Side-chain changes in an antibody Fv against a bacterial BON domain protein

The chemical problem at this site was how to cover an oily surface that was ringed with charge. The target, a BON domain-containing protein from the Pseudomonas syringae group, presented alanine, isoleucine and tryptophan on its helices, with arginine, lysine and glutamate close by. Burying the first set is favorable, while burying the second is costly unless polar partners replace the lost water.

Target sequence: MGLDNLLVIRSKVDIQDIKRLIEEALARSSELDPTRIRICADGDQVKLEGTVHRWRERKAVEHIAWAVPGVKHVENHLLIT

Starting Fv: VH: QVQLVQSGAEVKKPGSSVKVSCKASGGTISKYFISWVRQAPGQGLEWMGWIVPRSGGTNYAQKFQGRVIITADESSNTAYMELNSLKSEDTAVYYCAKGGDLDLDYPLDLDYFPFDIWGQGTMVTVSS VL: DIVLTQTPLSLPVSLGDQASISCRSSQSLDDDDGESDLHWYLQKPGQSPKLLIYKVSNRASGVPDRFSGSGSGTDFTLKISRVEAEDLGVYFCSQDLGYGGYTFGAGTKLELK

Predicted starting complex, target first:
Amino acid sequence: MGLDNLLVIRSKVDIQDIKRLIEEALARSSELDPTRIRICADGDQVKLEGTVHRWRERKAVEHIAWAVPGVKHVENHLLIT
Amino acid sequence: QVQLVQSGAEVKKPGSSVKVSCKASGGTISKYFISWVRQAPGQGLEWMGWIVPRSGGTNYAQKFQGRVIITADESSNTAYMELNSLKSEDTAVYYCAKGGDLDLDYPLDLDYFPFDIWGQGTMVTVSS
Amino acid sequence: DIVLTQTPLSLPVSLGDQASISCRSSQSLDDDDGESDLHWYLQKPGQSPKLLIYKVSNRASGVPDRFSGSGSGTDFTLKISRVEAEDLGVYFCSQDLGYGGYTFGAGTKLELK
Repeated sequence: MGLDNLLVIRSKVDIQDIKRLIEEALARSSELDPTRIRICADGDQVKLEGTVHRWRERKAVEHIAWAVPGVKHVENHLLIT
Repeated sequence: QVQLVQSGAEVKKPGSSVKVSCKASGGTISKYFISWVRQAPGQGLEWMGWIVPRSGGTNYAQKFQGRVIITADESSNTAYMELNSLKSEDTAVYYCAKGGDLDLDYPLDLDYFPFDIWGQGTMVTVSS
Repeated sequence: DIVLTQTPLSLPVSLGDQASISCRSSQSLDDDDGESDLHWYLQKPGQSPKLLIYKVSNRASGVPDRFSGSGSGTDFTLKISRVEAEDLGVYFCSQDLGYGGYTFGAGTKLELK
């Protein structure tokens, strides 16, 4: 059953890999400091916590999270300091 | 290049629903987020929400939360917008638009958010 | 919500004129690097909008260099150095600073006198 296996069809991305993939993408960005950012992944839901310096950075971190396959919702709790 | 082709015009009665399609060609819909924007006659543009087709994740404008459902089908390379409980003020042209790439294979660029490709628009008329 | 106010709402011109369109934001769009997520679109009669300028001053692919954008804070300007017939239509500014998604100005109609 194709639909019953959607979790398995997206099997290239283990849900536990969501946090790692977001962290790897943050590390590739020259504008972001990944040490100030905490990623809380619970199933297909992601919460972003910590701090950034600018609105652009806050937006960029959220978009990185949305870009990871398997992410259904992102809660952005990043503060600008 | 990437093109977005939308379904044809619709005439609807108040209280009904409409579902507009947006088919991508020249690109793979799963590489983008897809937004829906509407324009009432003689009025400006109003963002309704977006979808990440790869995952089905959605983000809706507060005004439309609870009435709009945005979906995508990767196999047909098509996004959909459904608007429920239609009223006469929902008469508008509905556009789909492509934002920037959400692909992890590229270095992330903070320039991703303007709508660079738009569909041709779908007129939805709600009349009694 | 961030409100974008465009002026003028109608701008009559002759071909070859310079045109200037203003977009004012209800709150600052500044970031500490001096760039703002303020964009401009052109909607020609009977067509969908097209991206013209992104992030204040960057021309989208294929946009002629007679279009330029500038501004910061709450005040932004789109200029056309020499208006051509293909430039006629409605210009919208937009922003996406993350407060409730995307918003657009009401539009400025560039039209022949």

All structures and binding effects here were inferred by computation, and none was observed. Numbering runs sequentially along each chain, without an antibody scheme. Binder residues are marked VH or VL, and the parent sequence means the best design at that point.

At the outset, VH CDR-H2 lay against the target's Trp66 and the loop after it, CDR-H3 covered target Ala60, Ile64 and Ala67, and aspartates in VL CDR-L1 faced target Arg54, Arg56 and Lys59.

1. If the binder underwent VL Asp37Met and Asp96Ile, its complex was predicted to form less readily. Both aspartates had engaged the target's Lys59, the first by a salt bridge and the second by a backbone hydrogen bond. The variant could not be placed reliably, so its contacts were unknown. Methionine cannot pair with a charge, which may have left the lysine poorly compensated.

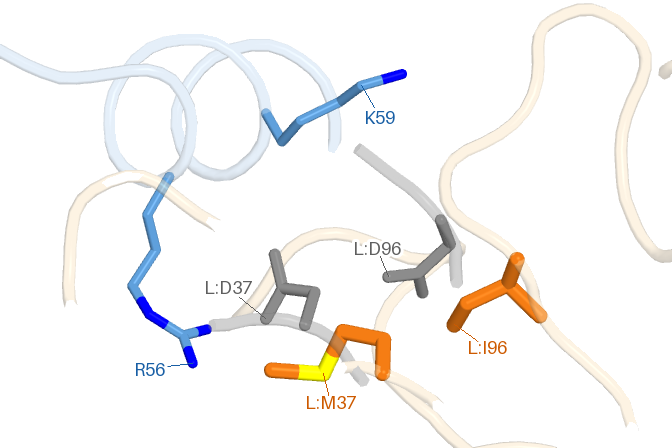
VL Asp37Met and Asp96Ile near target Arg56 and Lys59, with old side chains gray, new ones orange and target residues blue. Here and below, any dashes link polar atoms that lie close in one sampled model; the text follows the consensus of the predictions, so the two can differ.

2. The complex bearing VH Gly57Trp and VL Asp32Gln was likely far looser than with the parent sequence. VH Gly57 had grazed target Trp66, Val71 and Lys72, while VL Asp32 had rested against target Arg54. No dependable binding geometry emerged. An indole may have been too large for the glycine's place, and glutamine removed a negative charge beside an arginine.

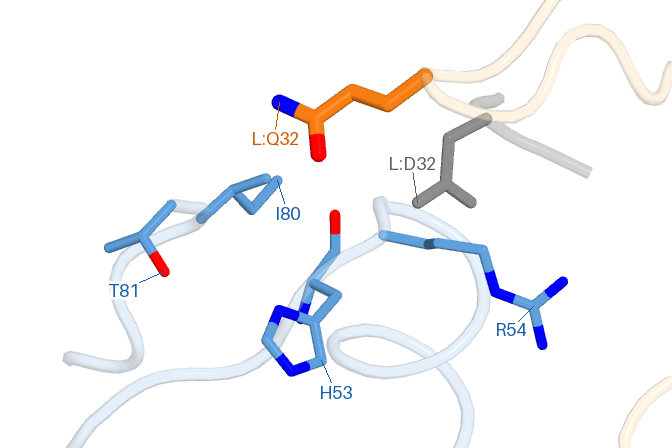
VL Asp32Gln near target His53, Arg54, Ile80 and Thr81.

3. For VH Gly56Glu with Gly57Gln, the predicted effect on affinity was strongly detrimental. Both glycines had lightly brushed the target's Lys72, and the variant's position was too uncertain to assign contacts. Glutamate near lysine might seem attractive, but glycine permits backbone angles that other residues resist, and this CDR-H2 turn may have needed them.

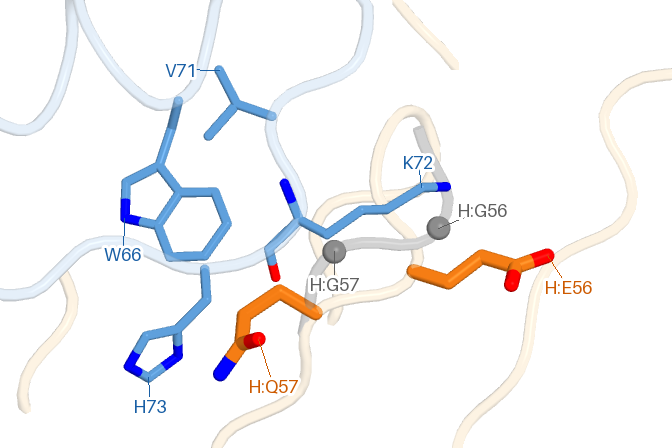
VH Gly56Glu and Gly57Gln near target Trp66, Val71, Lys72 and His73.

4. When VH Leu104Ile and Leu108Phe were assessed, the variant was predicted to bind more strongly than the parent sequence. In CDR-H3, VH Leu104 had touched target Ala67 and Val68 and made a backbone hydrogen bond to Arg28; isoleucine instead sat against target Ala25, Ile64 and Ala67. VH Leu108 had covered target Ala60 and Ile64, whereas phenylalanine spread across Glu31, Leu32, Arg56, Glu57 and Ala60. VH Pro107 also reached target Ala60, although VH Val52 lost target Trp66.

A flat ring can lie along the carbon stems of charged residues while leaving their tips wet, which may have helped. The swaps' contributions could not be separated, and both were carried forward.

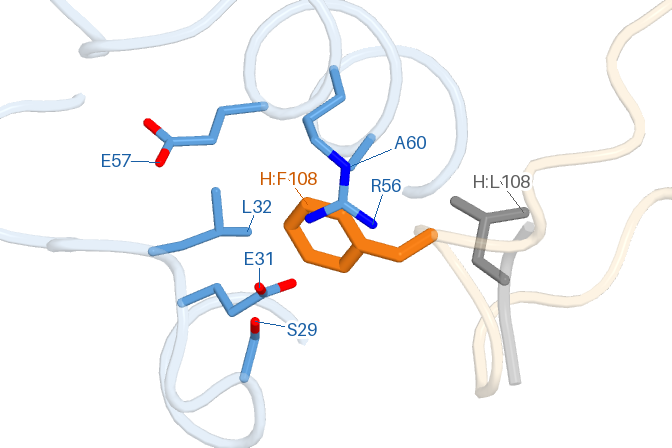
VH Leu108Phe among target Glu31, Leu32, Arg56, Glu57 and Ala60, with the old binder laid onto the new pose.

5. With VH Tyr112Leu and VL Asp30Leu in place, predicted binding rose. In CDR-H3, VH residue 112 moved from the target's Lys59 to its His63. In CDR-L1, VL Asp30 had lacked a stable partner, but leucine settled against target Trp55. Each leucine thus met a ring, plausibly burying more nonpolar surface, and both joined the parent sequence.

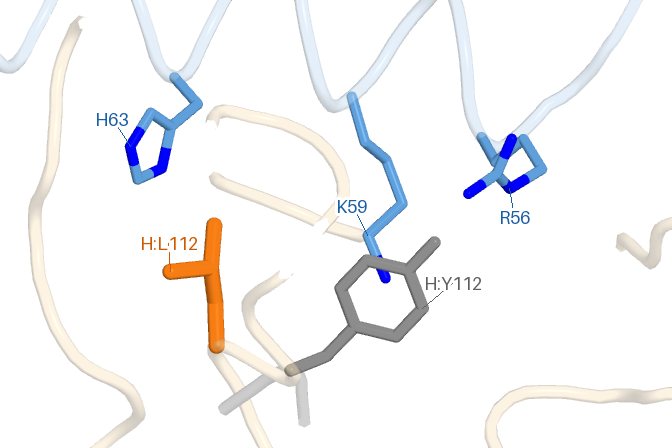
VH Tyr112Leu near target Arg56, Lys59 and His63.

6. If the binder took on VH Phe33Arg with VL Asp32Glu and Leu97Phe, the complex was expected to form less readily. VL Asp32 had by now nestled against target Arg54, Trp55 and Arg56, hydrogen bonding to the backbone of the latter two. Glutamate gave this up and touched target Ile80, suggesting that the right charge was insufficient at the wrong length. VH Arg33 and VL Phe97 lost their predecessors' faint contacts with target Trp66 and Trp55, respectively, while VL Asp31 picked up Trp55.

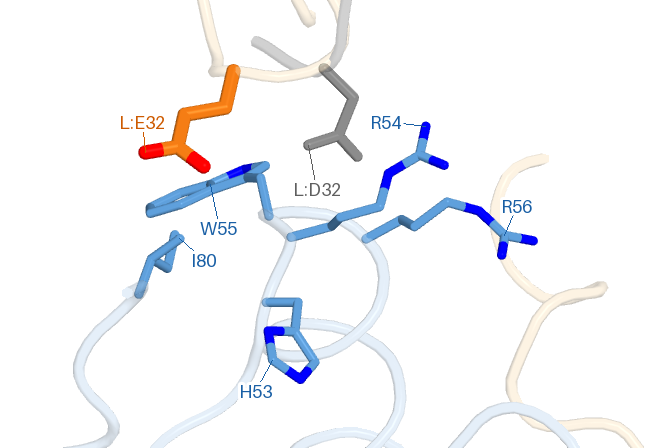
VL Asp32Glu near target Arg54, Trp55, Arg56 and Ile80.

7. The complex carrying VH Ile104Thr, Asp105Glu and Pro107Glu was likely much looser than with the parent sequence. VH Ile104 and Pro107 had together covered target Ala25, Ala60, His63, Ile64 and Ala67, and VH Asp105 had formed a salt bridge with target Arg28. The variant yielded no trustworthy arrangement. Putting a hydroxyl and a carboxylate over that largely oily surface probably carried a cost in dehydration.

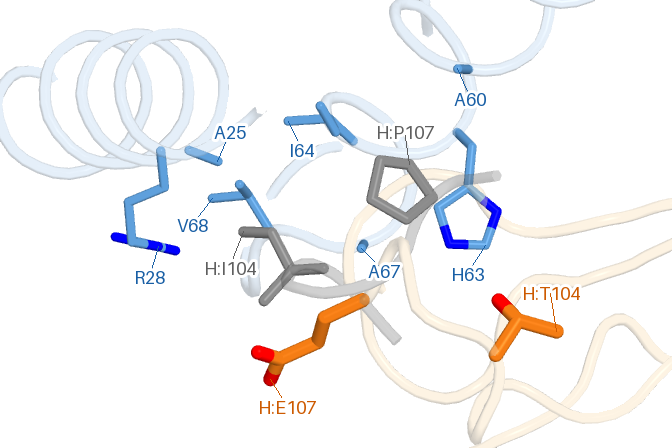
VH Ile104Thr and Pro107Glu near target Ala25, Ala60, Ile64 and Ala67, with the variant laid onto the earlier design's pose.

8. Two reversions, VH Ile104Leu and Leu112Tyr, had a detrimental effect on computed affinity. VH Leu104 kept the isoleucine's partners, target Ala25, Ile64 and Ala67. VH Tyr112, however, left target His63 and only skimmed Arg56. That was the more visible loss, though a subtler misfit of the leucine could not be excluded.

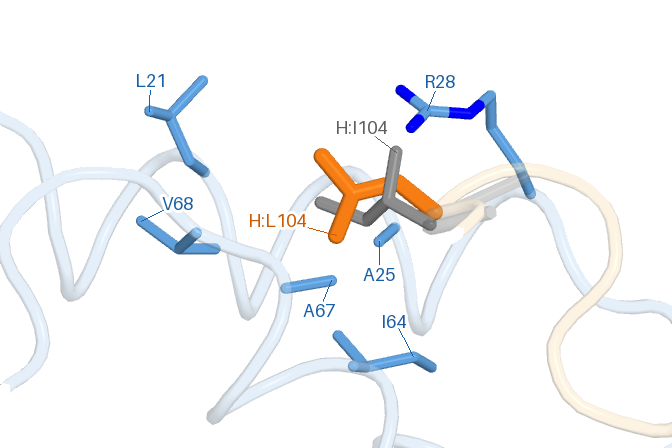
VH Ile104Leu near target Ala25, Ile64 and Ala67.

9. The VH Pro107Met and VL Asp33Pro variant was predicted to bind far less strongly than the parent sequence. VH Pro107 had fitted against target Ala60, His63 and Ile64, but methionine merely brushed Leu32 and Ala60. Its neighbor VH Phe108 lost target Glu31, Arg56 and Glu57, so the rigid proline may have been positioning that ring. Meanwhile, VL Pro33 forfeited the aspartate's salt bridge to target Arg54.

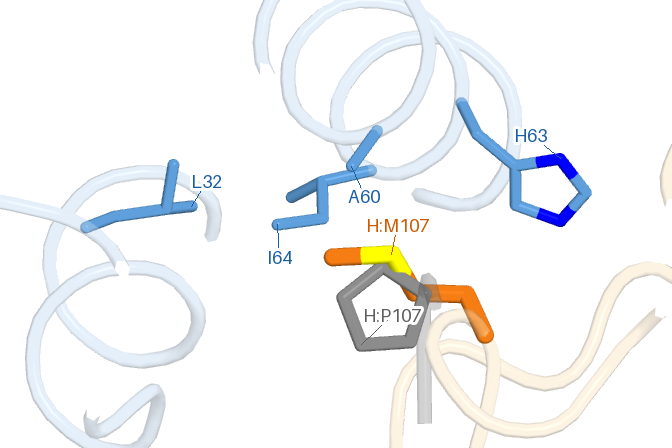
VH Pro107Met near target Leu32, Ala60, His63 and Ile64.

10. With VH Ile104Phe and Asp105Trp in place, modelled binding fell sharply. VH Phe104 still met target Ala25, Ile64 and Ala67, while VH Trp105 leaned on target Arg28 where aspartate had made a salt bridge. Losing the charge pair or crowding the helices could have contributed, but the contacts alone did not explain so large a drop.

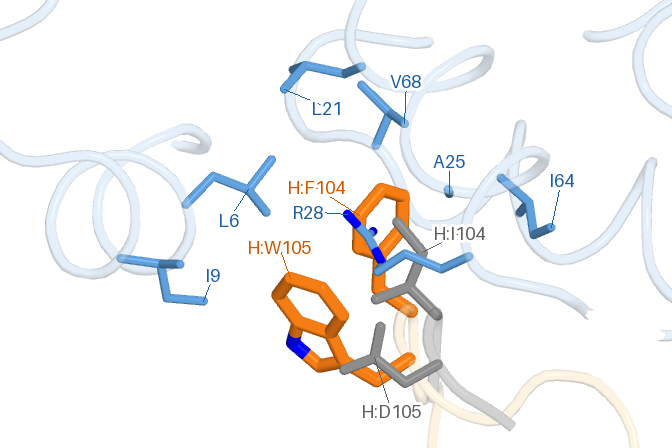
VH Ile104Phe and Asp105Trp near target Ala25, Arg28 and Ile64.

11. Given VH Thr58Tyr and Phe108Arg with VL Asp32Ile, the complex was predicted to form much less readily. VH Arg108 held none of the phenylalanine's contacts, despite the nearby target glutamates, and VH Ile104 and Pro107 lost part of their footing. VL Ile32 touched target Trp55 and Ile80 without the aspartate's hydrogen bonds. VH residue 58 stayed marginal beside target Trp66 and Lys72. New contacts from VH Ser55 to the target's Trp66 backbone and from VL Asp31 to its Trp55 apparently could not compensate.

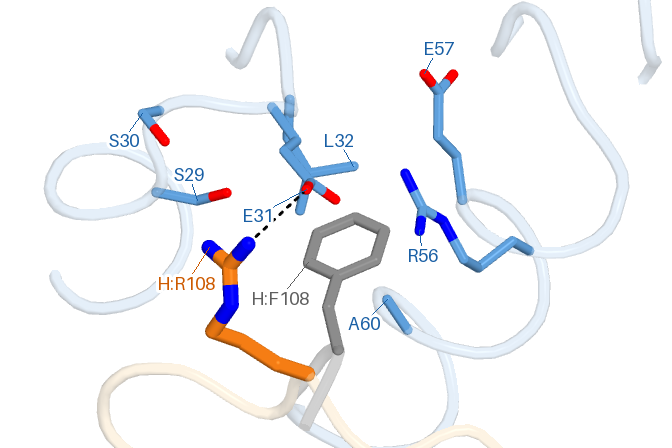
VH Phe108Arg near target Glu31, Leu32, Arg56, Glu57 and Ala60.

12. The complex with VH Gly56Asp, Leu102Ser and Asp105Ile was likely far looser than with the parent sequence, and its geometry remained unresolved. VH Gly56 had just reached target Lys72, VH Leu102 had covered target His63 and Ala67, and VH Asp105 had paired with target Arg28. Turn flexibility, nonpolar cover and a charge partner were all put at risk together, so no single cause could be assigned.

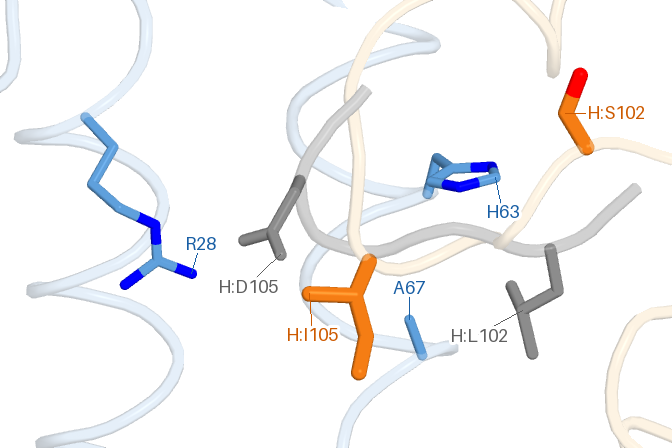
VH Leu102Ser and Asp105Ile near target Arg28, His63 and Ala67, with the variant laid onto the earlier design's pose.

13. For VH Arg54Trp and Ile104Arg with VL Leu97Phe, the expected effect on affinity was severely detrimental. Both aromatics turned glancing contacts into fuller ones: VH Trp54 lay on target Ala67 and Pro69, hydrogen bonding to the Ala67 backbone, and VL Phe97 met target Trp55. But VH Arg104 abandoned the isoleucine's hydrophobic patch, VH Asp105 lost target Arg28, and VH Phe108 lost target Arg56 and Glu57. A charge at this oily spot probably unseated CDR-H3, outweighing any gains elsewhere.

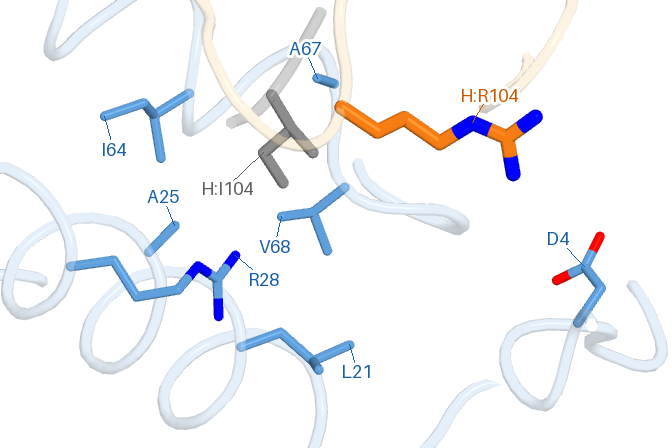
VH Ile104Arg near target Ala25, Arg28, Ile64 and Ala67.

14. Assessed with VH Val52Tyr and Leu112Tyr, the variant was computed to bind less strongly than the parent sequence. VH Val52 had again been resting on target Trp66, whereas tyrosine only grazed Trp66 and Ala67, although VH Leu102 gained contact with that tryptophan. VH Tyr112 once more failed to hold target His63. Both positions seemed better suited to smaller aliphatic side chains.

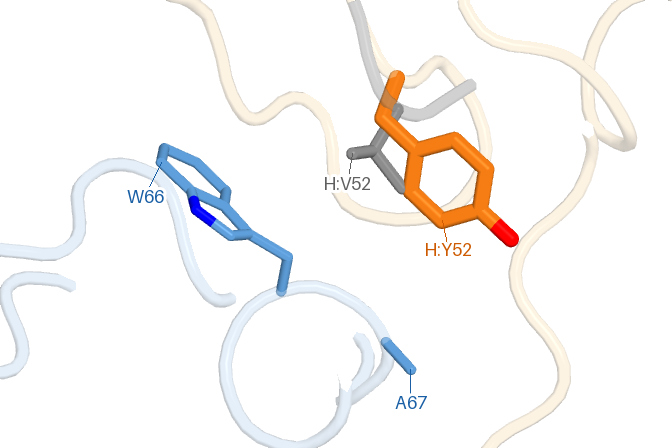
VH Val52Tyr near target Trp66 and Ala67.

15. With VH Tyr32Phe, Val52Ile and Asp101Tyr in place, predicted binding rose. VH Ile52 preserved the contact with target Trp66, adding a carbon to valine's branched shape. VH residue 32 had no lasting target contact before or after, and VH residue 101 lost a faint one with target His63. Elsewhere, VH Leu110 came to rest on target Arg56 and Lys59. An indirect adjustment of CDR-H3 was possible, but the contacts did not identify the responsible swap. All three were retained.

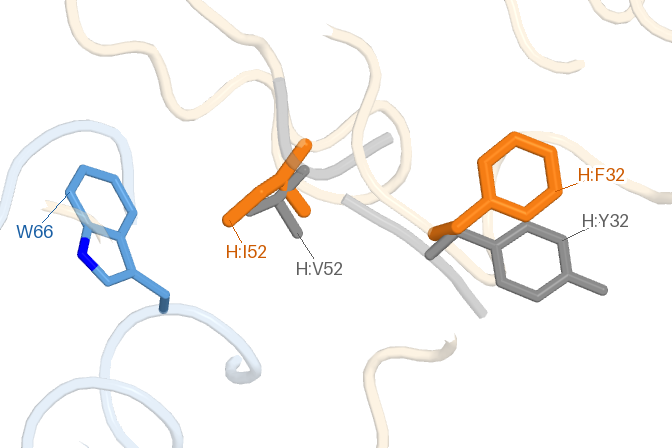
VH Val52Ile and Tyr32Phe, shown with target Trp66.

16. If the binder underwent VH Asp103Ser and VL Tyr99Trp, its complex was expected to form about as readily. VH residue 103 kept its backbone hydrogen bond to target His63. In CDR-L3, VL Trp99 covered target Glu62, His63 and Trp66 as tyrosine had, trading a hydrogen bond to His63 for one to the Lys59 backbone. VH Leu102 gained target Trp66 and VH Pro107 a backbone bond to His63, while VH Thr58 lost its bond to target Lys72 and VH Ile104 lost Ala67. These changes seemed to balance, and the parent sequence stood.

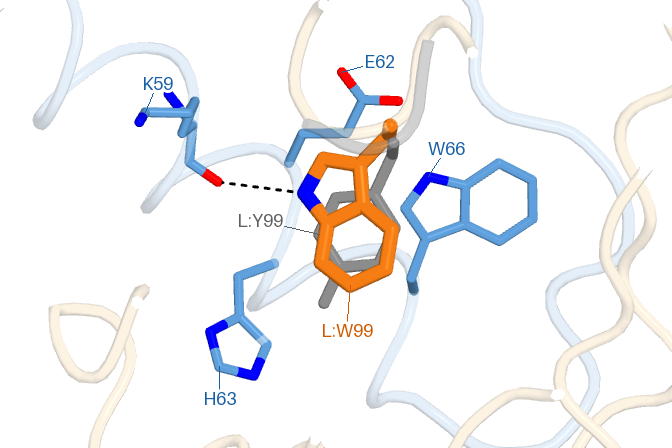
VL Tyr99Trp near target Lys59, Glu62, His63 and Trp66.

17. The complex bearing VH Ile104Leu and Phe108Tyr with VL Asp32Glu was likely much looser than with the parent sequence. VH Leu104 kept only target Ala67. VH Tyr108 hydrogen bonded to target Ser29 but lost Leu32 and Glu57. VL Glu32 surrendered the aspartate's salt bridge to target Arg54 and its bonds to the target backbone. VH Asp103, VH Leu110 and VL Leu30 also lost contacts, while VH Ser55 and VL Asp31 gained some. Individually conservative swaps had apparently disturbed both chains' fit.

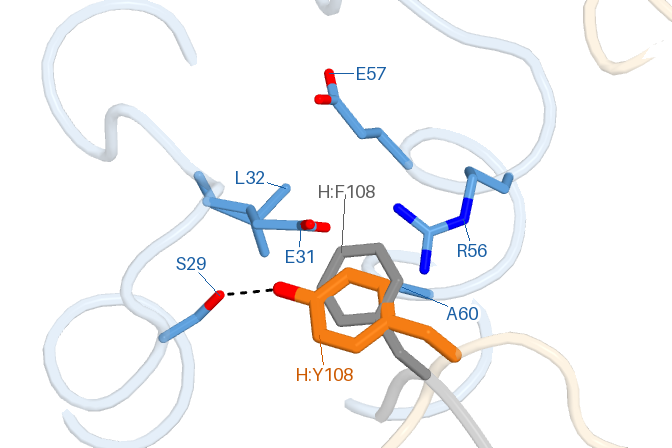
VH Phe108Tyr near target Ser29, Glu31, Leu32, Arg56, Glu57 and Ala60.

The best design overall was variant 15, which combined VH Tyr32Phe, Val52Ile, Asp101Tyr, Leu104Ile, Leu108Phe and Tyr112Leu with VL Asp30Leu. It was predicted to bind far better than the starting Fv, through a confidently modelled interface.

Final Fv: VH: QVQLVQSGAEVKKPGSSVKVSCKASGGTISKFFISWVRQAPGQGLEWMGWIIPRSGGTNYAQKFQGRVIITADESSNTAYMELNSLKSEDTAVYYCAKGGYLDIDYPFDLDLFPFDIWGQGTMVTVSS VL: DIVLTQTPLSLPVSLGDQASISCRSSQSLLDDDGESDLHWYLQKPGQSPKLLIYKVSNRASGVPDRFSGSGSGTDFTLKISRVEAEDLGVYFCSQDLGYGGYTFGAGTKLELK

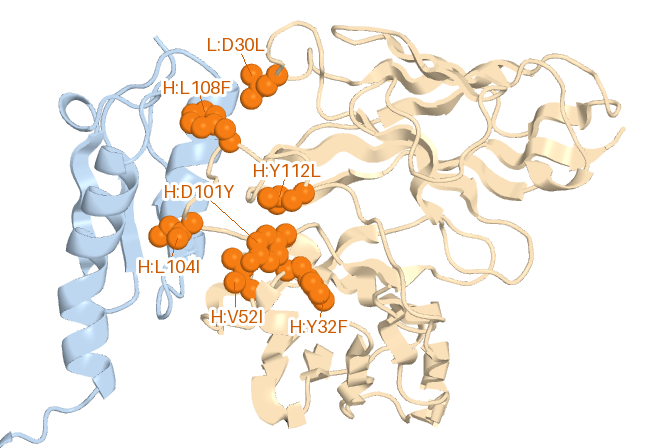
The whole final complex, with the target pale blue, the binder pale orange and side chains that differ from the start as orange spheres.

So what did this target want? Every variant combined swaps, so preferences at single positions remained inferences. The predictions favored a closely fitted nonpolar CDR-H3: VH Leu102, Ile104 and Pro107 over the target's helical alanines and Ile64, VH Phe108 between target Leu32 and Ala60, and leucine at VH 110 and 112. They favored cover for both target tryptophans, with VL Leu30 on Trp55, and VH Trp50, VH Ile52 and an aromatic at VL 99 on Trp66.

Around that core, the predictions favored aspartates: VH Asp105 for target Arg28, VL Asp32 and Asp33 for target Arg54, and VL Asp37 for target Lys59. They argued against removing or lengthening those acids, replacing the glycines at VH 56 and 57, putting tyrosine at VH 52 or 112, and introducing polar or charged side chains at VH 104, 107 or 108.